An aspartate on a short helix marks this site on the peptidase S59 domain of nucleoporin NUP145 from Chaetomium thermophilum. In the starting complex, two arginines of an antibody Fv converged on its negative charge.

The target sequence was PGAYWMSPTADDIRAMNRMQRQRVVGFTVGRENVGSVQFKVPVDLSNINLDDLFGTIVILEPRSATVYPNAAKKPPMGKGLNVPALISLEHSWPRGGPTIKGRRLERHIERLKSIPDTTFESYDPETGVWAFSVEHF

The starting Fv was VH: QVQLVQSGAEVKKPGASVKVSCKASGYTFILYFINWVRQATGQGLEWMGWITPGTNLTGYAQKFQGRVTMTRNTSISTAYMELSSLRSEDTAVYYCARRVIRGNLNYIDYWGQGTTVTVSS VL: QSVLTQPPSVSAAPGQKVTISCSGSSSSFERRPFSWYQQLPGTAPKLLIYDNNKRPSGIPDRFSGSKSGTSATLGITGLQTGDEADYYCGTLDDVWGPSWVFGGGTKLTVL

Computed backbone of the complex, before any changes:
Amino acid sequence: PGAYWMSPTADDIRAMNRMQRQRVVGFTVGRENVGSVQFKVPVDLSNINLDDLFGTIVILEPRSATVYPNAAKKPPMGKGLNVPALISLEHSWPRGGPTIKGRRLERHIERLKSIPDTTFESYDPETGVWAFSVEHF
Amino acid sequence: QVQLVQSGAEVKKPGASVKVSCKASGYTFILYFINWVRQATGQGLEWMGWITPGTNLTGYAQKFQGRVTMTRNTSISTAYMELSSLRSEDTAVYYCARRVIRGNLNYIDYWGQGTTVTVSS
Amino acid sequence: QSVLTQPPSVSAAPGQKVTISCSGSSSSFERRPFSWYQQLPGTAPKLLIYDNNKRPSGIPDRFSGSKSGTSATLGITGLQTGDEADYYCGTLDDVWGPSWVFGGGTKLTVL
């Protein structure tokens, strides 16, 4: 079961004054048993309704992460949440699951490294945790 | 099996610097915070700061601001803490520790074995 | 500056029960998850309790935690001589970043 979470917590963010909400450091949105998005720069959350963040602006599903699914509402690069980020996705095994080894594992890693507009960071074959960076969304 | 293995003991003179390493294994290094904590003989635990290895963000306790630098090398899963302008009061065991922050969960779960730094004339 | 206050020492005989308190100085601690750390002589600290009352794998159920308001309590029943150690509480210190604070520590002596 995958509840969304954020860090700092929504209650902590609501306790910030407006200037603090304009520069939240280390902001992360995650979903239990799915993955997370760690934003690499301070983000401005002052114009985002935190109640409408999960599953609308940031969508985390098995082996999939989307930020700004509505391209018409996506801010310019460097604004809002359209900033450099580190993404992790759990259970990103190839077909056959965590026991795949050898050349099939190598080909899976090659596929992960080939995904356009991403920088491969790591893959753990036991857990299927795949981490990669993006410069924007 | 999560492990944090630290560099060996150091003996330094006042005014020098020390850099302690912390090699992580058994987990995805870039997805967890690393905290640094020190403990002088017979004293309590003193938090020094944190680094996020995956995003290279840091935060330092006020007491150490300006003297401490926390860095990492993600290709070898290693975090570093450098403390400059050492004084005799900096004599302590220095620990690295992994910290979990996920929603309401916020705790330190695995510790390195500690690195003794002795600052003496 | 937020402070976590613990008694400097507690003692009890083998088989007995002891509690160790951790009192927070700030109302912000009311919303914080507390953790407890055991430090046996000459060793690194070890996580004992997290999220106020949860035990990691391998920690026996005679160790327990609770929280009321801004204060946390560690309970140890069936005391053993091997429980003789220093015990620290800890939690996060502010709302904006992942700062941290430890209590001053409590030395447990098993007589």
């Amino acid at each position: 079961p995958g509840a969304y979470w954020m860090s700092p917590t929504a209650d902590d963010i609501r306790a910030m004054n407006r200037m603090q909400r304009q520069r939240v450091v280390g902001f992360t949105v995650g979903r239990e048993n799915v993955g997370s998005v760690q934003f690499k720069v301070p983000v401005d959350l002052s114009n985002i309704n935190l109640d409408d963040l999960f599953g609308t602006i940031v969508i985390l599903e098995p082996r999939s992460a989307t930020v700004y699914p509505n391209a018409a509402k996506k801010p310019p690069m460097g604004k809002g949440l359209n900033v450099p980020a580190l993404i992790s996705l759990e259970h990103s095994w190839p077909r056959g699951g965590p026991t795949i080894k050898g050349r099939r594992l190598e080909r899976h890693i090659e596929r992960l490294k080939s995904i356009p507009d991403t920088t491969f960071e790591s893959y753990d074959p036991e857990t299927g945790v795949w981490a990669f960076s993006v410069e924007h969304f | 099996q999560v492990q944090l293995v630290q560099s060996g003991a150091e003996v330094k003179k006042p005014g020098a610097s020390v850099k302690v390493s912390c090699k992580a294994s058994g987990y995805t290094f870039i997805l967890y915070f690393i905290n640094w904590v020190r403990q002088a003989t017979g004293q309590g635990l003193e938090w020094m700061g944190w680094i996020t290895p995956g995003t290279n963000l840091t935060g330092y306790a006020q007491k150490f601001q300006g003297r401490v630098t926390m860095t990492r090398n993600t290709s070898i899963s290693t975090a570093y803490m450098e403390l400059s302008s050492l004084r005799s009061e900096d004599t302590a065991v220095y620990y690295c520790a992994r910290r979990v922050i996920r929603g309401n969960l916020n705790y330190i779960d695995y510790w390195g074995q500690g690195t003794t730094v002795t600052v003496s004339s | 500056q937020s402070v976590l206050t613990q008694p400097p020492s507690v003692s009890a005989a083998p088989g007995q029960k002891v509690t160790i308190s951790c009192s927070g100085s700030s109302s912000s601690f009311e919303r914080r998850p507390f953790s407890w750390y055991q430090q046996l002589p000459g060793t690194a600290p070890k996580l004992l309790i997290y999220d106020n009352n949860k035990r990691p794998s391998g920690i026996p159920d005679r160790f327990s935690g609770s929280k009321s308001g801004t204060s946390a309590t560690l309970g140890i029943t069936g005391l053993q001589t091997g429980d003789e150690a220093d015990y620290y509480c800890g939690t996060l210190d502010d709302v904006w970043g992942p700062s941290w604070v430890f209590g001053g520590g409590t030395k447990l002596t098993v007589l």

All structures and changes in binding described here were predicted, not measured. Binder residues carry H: or L: for the heavy or light chain and are numbered sequentially along each; target residues have no prefix.

The aspartate was Asp12, and its partners were L:Arg31 and L:Arg32. Nearby, L:Trp96 lay against Ala15, Met16 and Gln20, while the heavy chain covered strands bearing Trp5, Gln38, Leu86, Ser88 and Glu121.

The first design combined H:I30K with L:W96S, replacing that tryptophan and an isoleucine that touched Leu86 and Glu121. In this variant, predicted recognition of the target was far poorer than at the start. The lysine formed a salt bridge with Glu121, and the serine made only a backbone hydrogen bond to Val25. These polar links probably could not repay the lost hydrophobic packing.

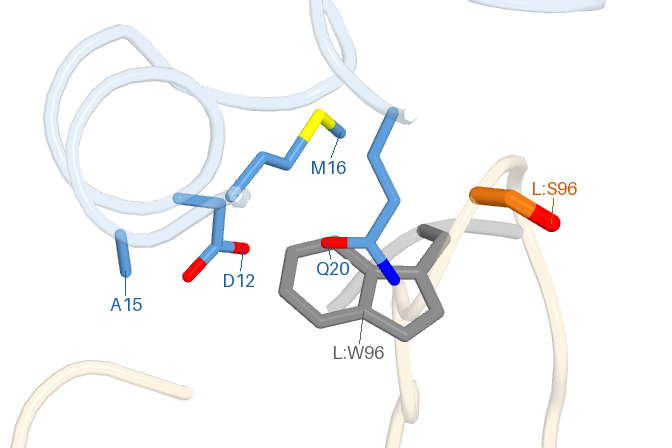
L:W96S beside Asp12, Ala15, Met16 and Gln20, with the old side chain gray, the new one orange and target residues blue. These views use one predicted model apiece and draw its polar contacts as dashes; the discussion ignores those that don't recur across predictions.

H:L31S and H:T55D replaced a leucine resting on Ser88 and a threonine against Gln38 and Lys40. Set against the target, the variant showed a large loss in computed affinity. It had no reliable bound orientation, so contacts could not explain the loss.

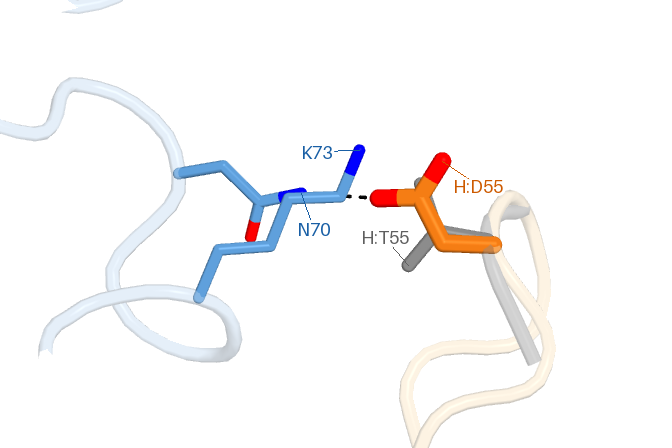
H:T55D with Asn70 and Lys73, the old binder superimposed on the new pose.

H:I34M, at a position without steady target contact, accompanied L:W96Y at the Met16 patch. Basically, the pair pushed predicted binding nowhere. Tyrosine kept the tryptophan's packing partners and hydrogen-bonded to the Ala15 backbone, suggesting that another aromatic ring could serve here.

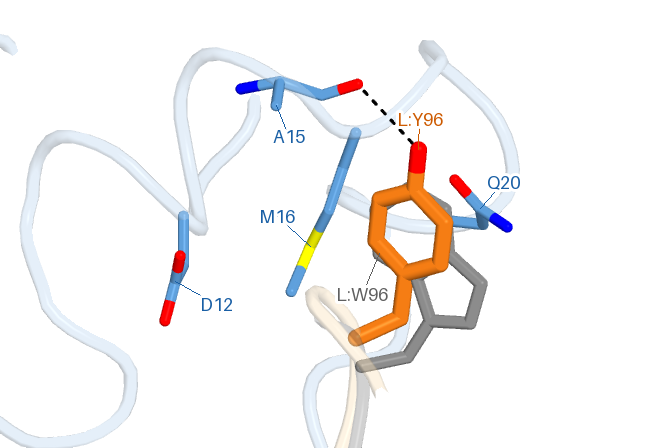
L:W96Y beside Asp12, Ala15, Met16 and Gln20.

H:I30L altered the residue on Leu86 and Glu121, and H:N104S shortened one that grazed Thr9. Modelled recognition improved, and this variant became the current lead. Leucine kept both contacts and added a backbone hydrogen bond to Gln38. Serine still only grazed Thr9, but its neighbor H:Gly103 bonded to Ser7, and H:Thr28 reached Val129. Either substitution may have helped the loops settle against the strands.

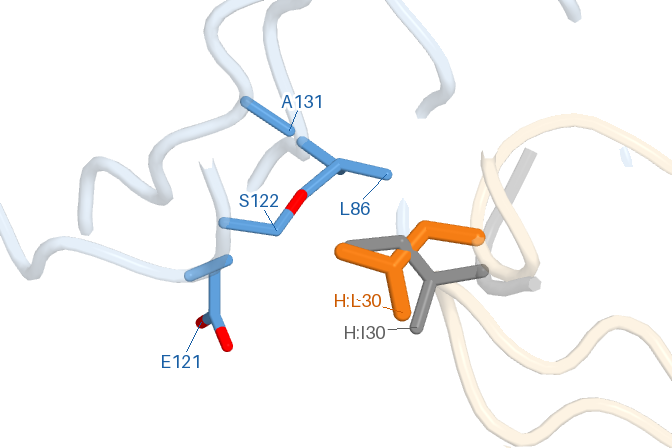
H:I30L among Leu86, Glu121, Ser122 and Ala131.

Next, H:T55W enlarged the residue on Gln38 and Lys40, while L:V95K replaced a valine brushing Pro8, Asp12 and Met16. The computed result was a large loss in affinity. The tryptophan additionally reached Gly26, but the lysine found no steady partner, and H:Leu30 lost Gln38 and Leu86. The bulky ring may have displaced the adjacent loop, though the lysine could share the blame.

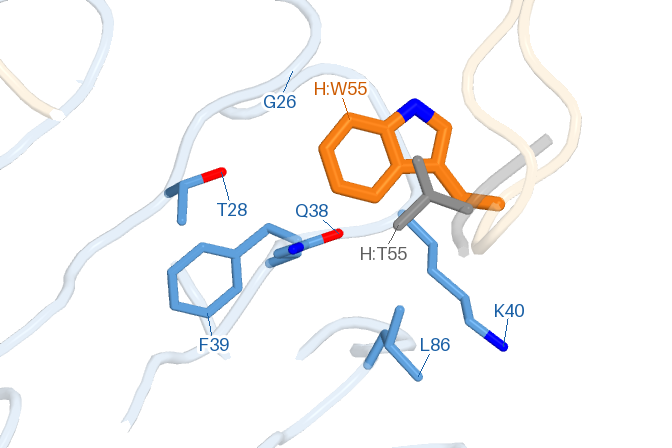
H:T55W near Gly26, Gln38, Lys40 and Leu86.

H:T55H changed the same threonine, and L:W96R replaced the ring on Met16 and Gln20. Together they pushed predicted binding sharply downward. Histidine hydrogen-bonded to Gln38, but H:Leu30 again lost Gln38 and Leu86. Arginine kept Gln20 and bonded to the Val25 backbone while giving up Met16, whose nonpolar side chain plausibly suited a charged group poorly.

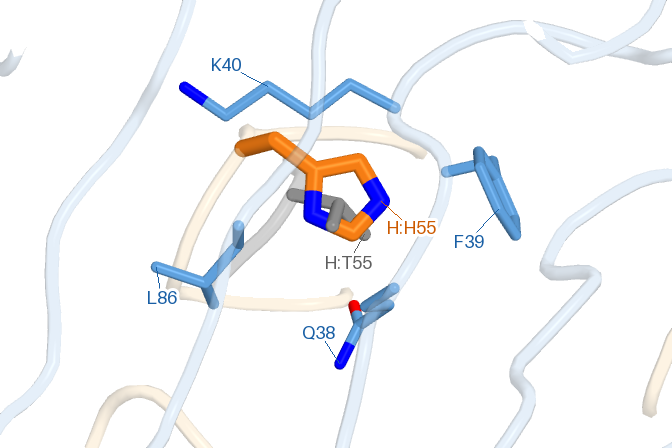
H:T55H beside Gln38, Phe39, Lys40 and Leu86.

H:G54Y added a side chain where glycine had skimmed Lys40 and Leu86, and L:R32K exchanged one partner of Asp12. In this variant, predicted recognition was far poorer than in the current lead. Tyrosine packed broadly and bonded to the backbone of Ala85 and Leu86, but lysine did not keep the salt bridge. Losing arginine's forked guanidinium group, or glycine's backbone freedom, may have outweighed the added contacts.

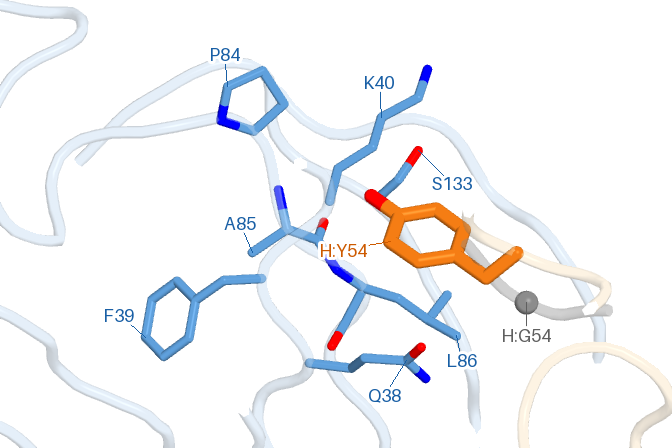
H:G54Y near Gln38, Lys40, Ala85 and Leu86.

H:L31H and H:G54V replaced the leucine on Ser88 and the same glycine. Modelled against the target, the variant suffered a large loss in affinity. Its placement was too uncertain to support a structural explanation.

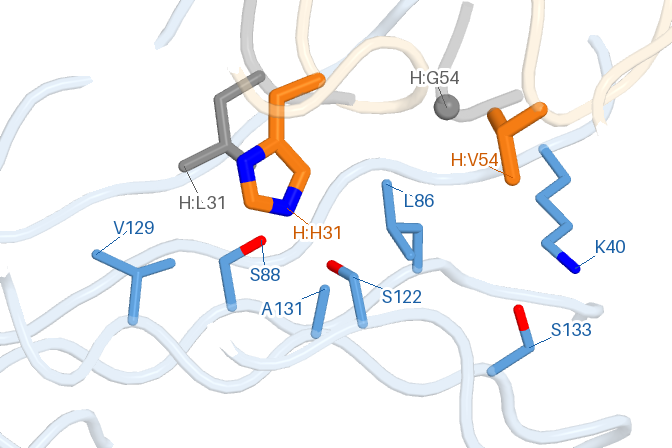
H:L31H and H:G54V with Lys40, Leu86, Ser88 and Ala131.

H:L31H was then combined with H:T55V and H:S104T, altering the residues at Ser88, at Gln38 and Lys40, and near Thr9. These drove expected binding steeply downward. Histidine hydrogen-bonded to Ser88, valine added Leu86, and threonine stayed marginal. However, H:Leu30 lost Glu121 and H:Gly103 lost Ser7, so the local gains seemingly came at the expense of the wider fit.

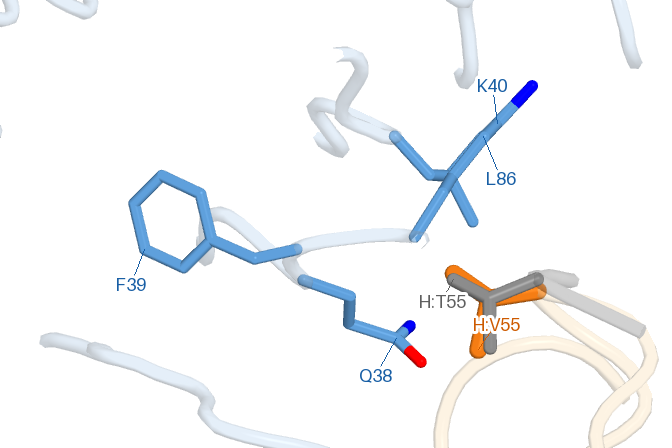
H:T55V beside Gln38, Phe39, Lys40 and Leu86.

H:L30I restored isoleucine at Leu86 and Glu121, while H:F33W and L:P98W replaced residues with no steady target contact. Predicted recognition was slightly improved, and all three passed into the current lead. L:Trp98 packed against Ser7, Pro8 and Gly26 and bonded to the Val25 backbone. H:Trp33 only brushed Gly26, and H:Ile30 kept Gln38 and Leu86 but not Glu121. The new light-chain contacts were the likeliest benefit, although this design did not isolate them.

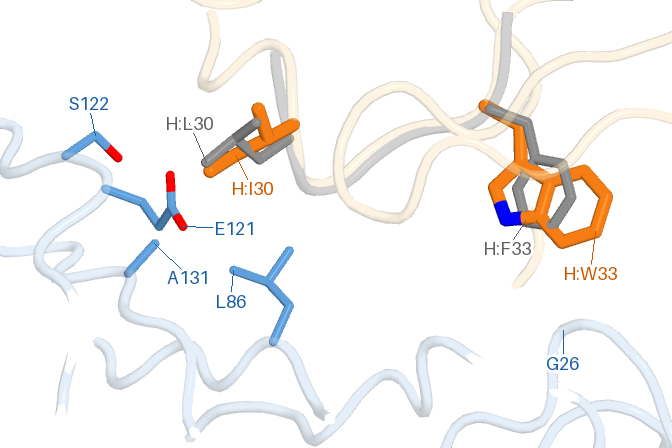
H:L30I and H:F33W near Gly26, Leu86 and Glu121.

H:R102K changed the residue lying on Trp5, and H:S104D placed an acid near Thr9. The calculation gave no appreciable change in affinity. Both contacts persisted, presumably because lysine, like arginine, could lay a long cationic side chain against an indole ring, and because H:104 was peripheral.

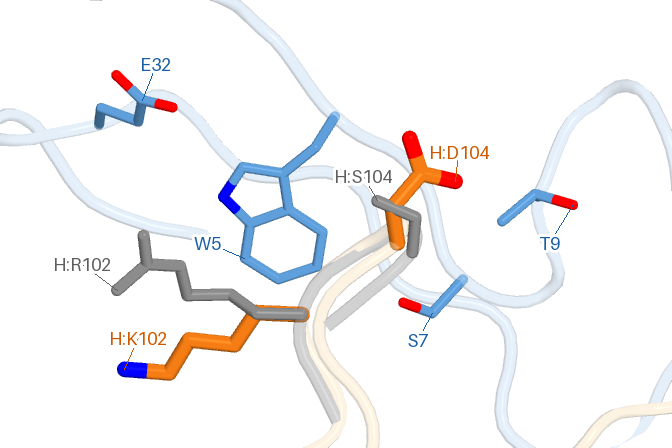
H:R102K and H:S104D with Trp5, Ser7, Thr9 and Glu32.

H:R102K at Trp5 returned with L:V95P, at a valine loosely touching Asp12, Met16 and Gln20. This pair nudged predicted binding upward and was carried forward. Lysine kept Trp5, proline packed against Asp12, and contacts formed between H:Leu31 and Leu86, H:Trp33 and Gly26, and H:Trp50 and Val25. Proline may have stiffened its loop in a useful shape, but it was not tested alone.

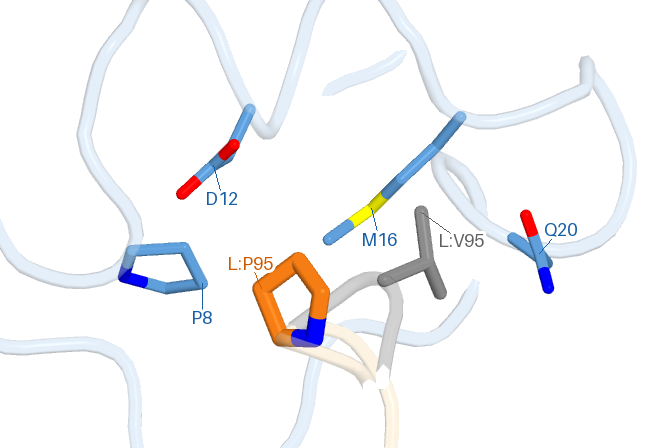
L:V95P beside Pro8, Asp12, Met16 and Gln20.

H:I101L, at the fringe of Trp5 and Ser7, came with L:W96Q and L:W98V, which removed the rings on Met16 and Gln20 and on Ser7 and Pro8. Modelled recognition was poorer than in the current lead. Leucine engaged Ser7 and glutamine retained Met16 and the Arg23 backbone, but Gln20 was released and valine made no steady contact. The smaller side chains probably covered too little surface.

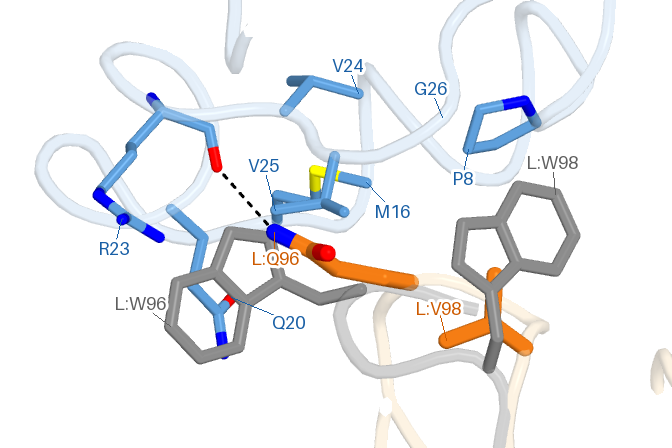
L:W96Q and L:W98V near Pro8, Met16, Gln20, Arg23 and Val25.

H:T55I replaced the threonine on Gln38, Lys40 and Leu86, and L:W98Y the ring on Ser7 and Pro8. Computed affinity for the target was essentially unchanged, and the current lead stood. Isoleucine kept the same partners, while tyrosine lay on Pro8 and bonded to the backbone of Val25 and Gly26. An aromatic hydrogen-bond donor apparently sufficed there.

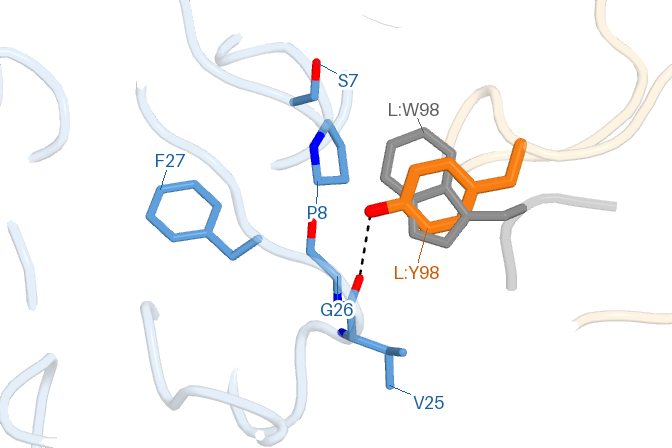
L:W98Y beside Ser7, Pro8, Val25 and Gly26.

H:T55V changed that threonine again, and L:W96Y replaced an indole that packed against Met16 and Gln20, in a residue bonded to the backbone of Gln20 and Arg23. Basically, they pushed predicted binding downward. Valine lost Leu86, and tyrosine shifted to Pro8, Met16 and Val24 without those bonds. Since tyrosine had been tolerated earlier, valine was the likelier cause, perhaps because it had neither threonine's hydroxyl nor isoleucine's reach.

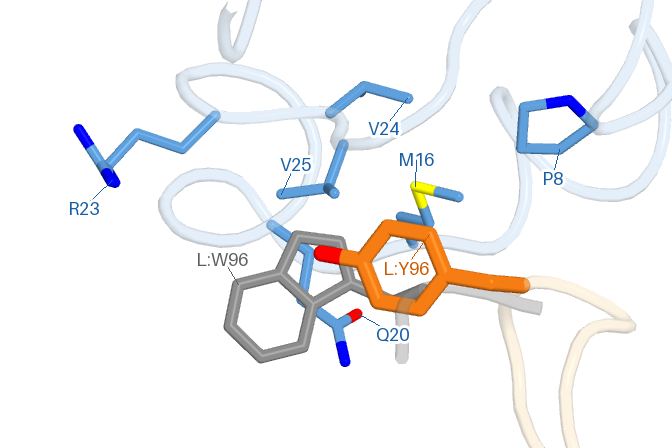
L:W96Y among Pro8, Met16, Gln20, Arg23 and Val24.

L:W96Y and L:W98Y exchanged both tryptophans over Met16 and Pro8. In this variant, predicted recognition about equalled that of the current lead, which was retained. L:Tyr96 covered Pro8, Met16 and Val24, and L:Tyr98 bonded to the backbone of Val25 and Gly26. This tolerance strengthened the suspicion against H:T55V.

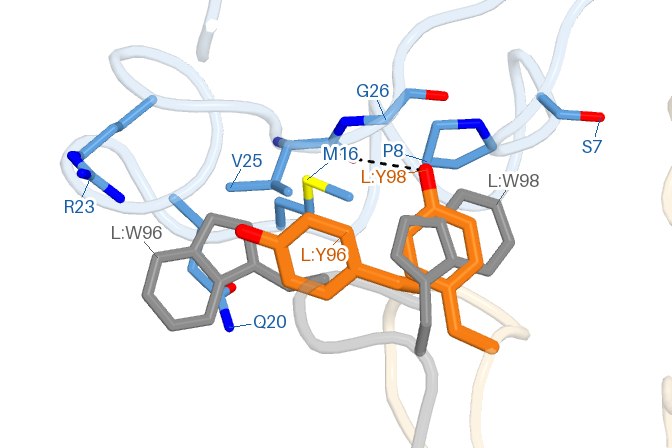
L:W96Y and L:W98Y near Pro8, Met16, Gln20, Val25 and Gly26.

L:P95V reversed the proline against Asp12, and L:W96L put an aliphatic residue on Met16 and Gln20. The modelled result was no real change in affinity, and neither was kept. Valine touched Pro8 and Asp12, while leucine preserved the packing without the hydrogen bonds. Hydrophobic cover thus seemed more important at L:96 than aromaticity.

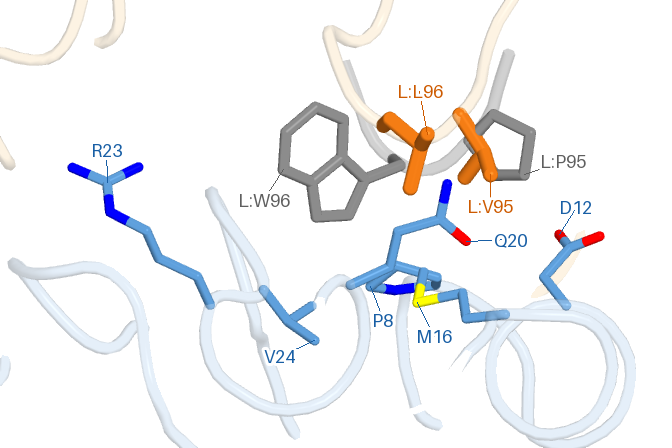
L:W96L and L:P95V near Pro8, Asp12, Met16 and Gln20.

H:W50G removed the ring on Val25, and H:S104N restored asparagine near Thr9. They moved expected binding downward. Asparagine remained marginal, glycine made no steady contact, and H:Leu31, H:Trp33 and H:Leu57 lost Leu86, Gly26 and Lys40, respectively. The tryptophan may have braced its neighbors as well as covering Val25.

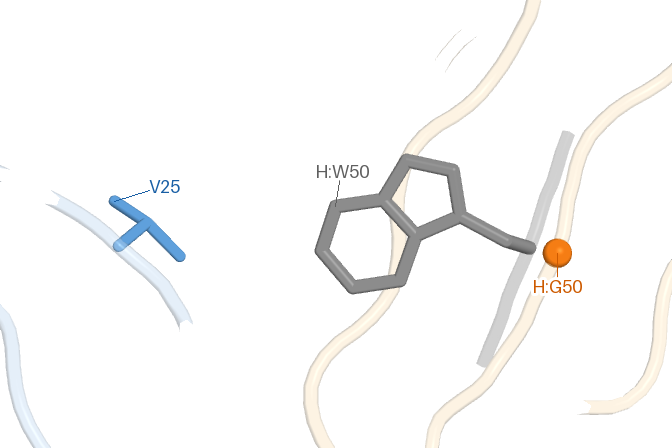
H:W50G beside Val25.

The best design overall was the lead established by H:R102K and L:V95P, which also differed from the start by H:F33W, H:N104S and L:P98W. It was predicted to bind far better than the starting Fv, through a confidently modelled interface.

Its sequence was VH: QVQLVQSGAEVKKPGASVKVSCKASGYTFILYWINWVRQATGQGLEWMGWITPGTNLTGYAQKFQGRVTMTRNTSISTAYMELSSLRSEDTAVYYCARRVIKGSLNYIDYWGQGTTVTVSS VL: QSVLTQPPSVSAAPGQKVTISCSGSSSSFERRPFSWYQQLPGTAPKLLIYDNNKRPSGIPDRFSGSKSGTSATLGITGLQTGDEADYYCGTLDDPWGWSWVFGGGTKLTVL

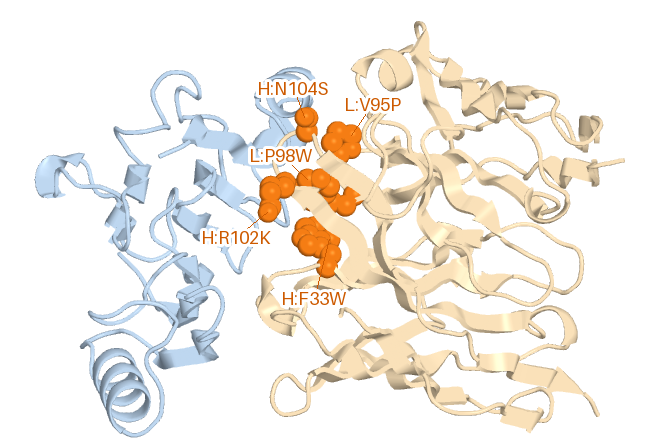
The final complex, with the target pale blue, the binder pale orange and side chains that differ from the start as orange spheres.

On the light chain, the predictions favored arginines at L:31 and L:32 facing Asp12, and a sizeable hydrophobic residue at L:96 over Met16, whether tryptophan, tyrosine or leucine. At L:98 they favored tryptophan or tyrosine, able to cover Pro8 and bond to the Val25 backbone, while proline or valine served at L:95. On the heavy chain, they favored isoleucine or leucine at H:30 and leucine at H:31 across Leu86, Ser88 and Glu121, with threonine or isoleucine at H:55 against Gln38 and Lys40. Tryptophans at H:33 and H:50 covered Gly26 and Val25, lysine or arginine at H:102 lay on Trp5, and the H:Gly103 backbone held Ser7.

The predictions disfavored designs with polar or charged replacements at H:30, H:31 or L:95; serine, glutamine or arginine at L:96; or aspartate, histidine, tryptophan or valine at H:55. The same held for designs that gave up H:Gly54, H:Trp50, L:Arg32 or the ring at L:98. Because substitutions came in groups, these cautions apply most firmly to the combinations tried.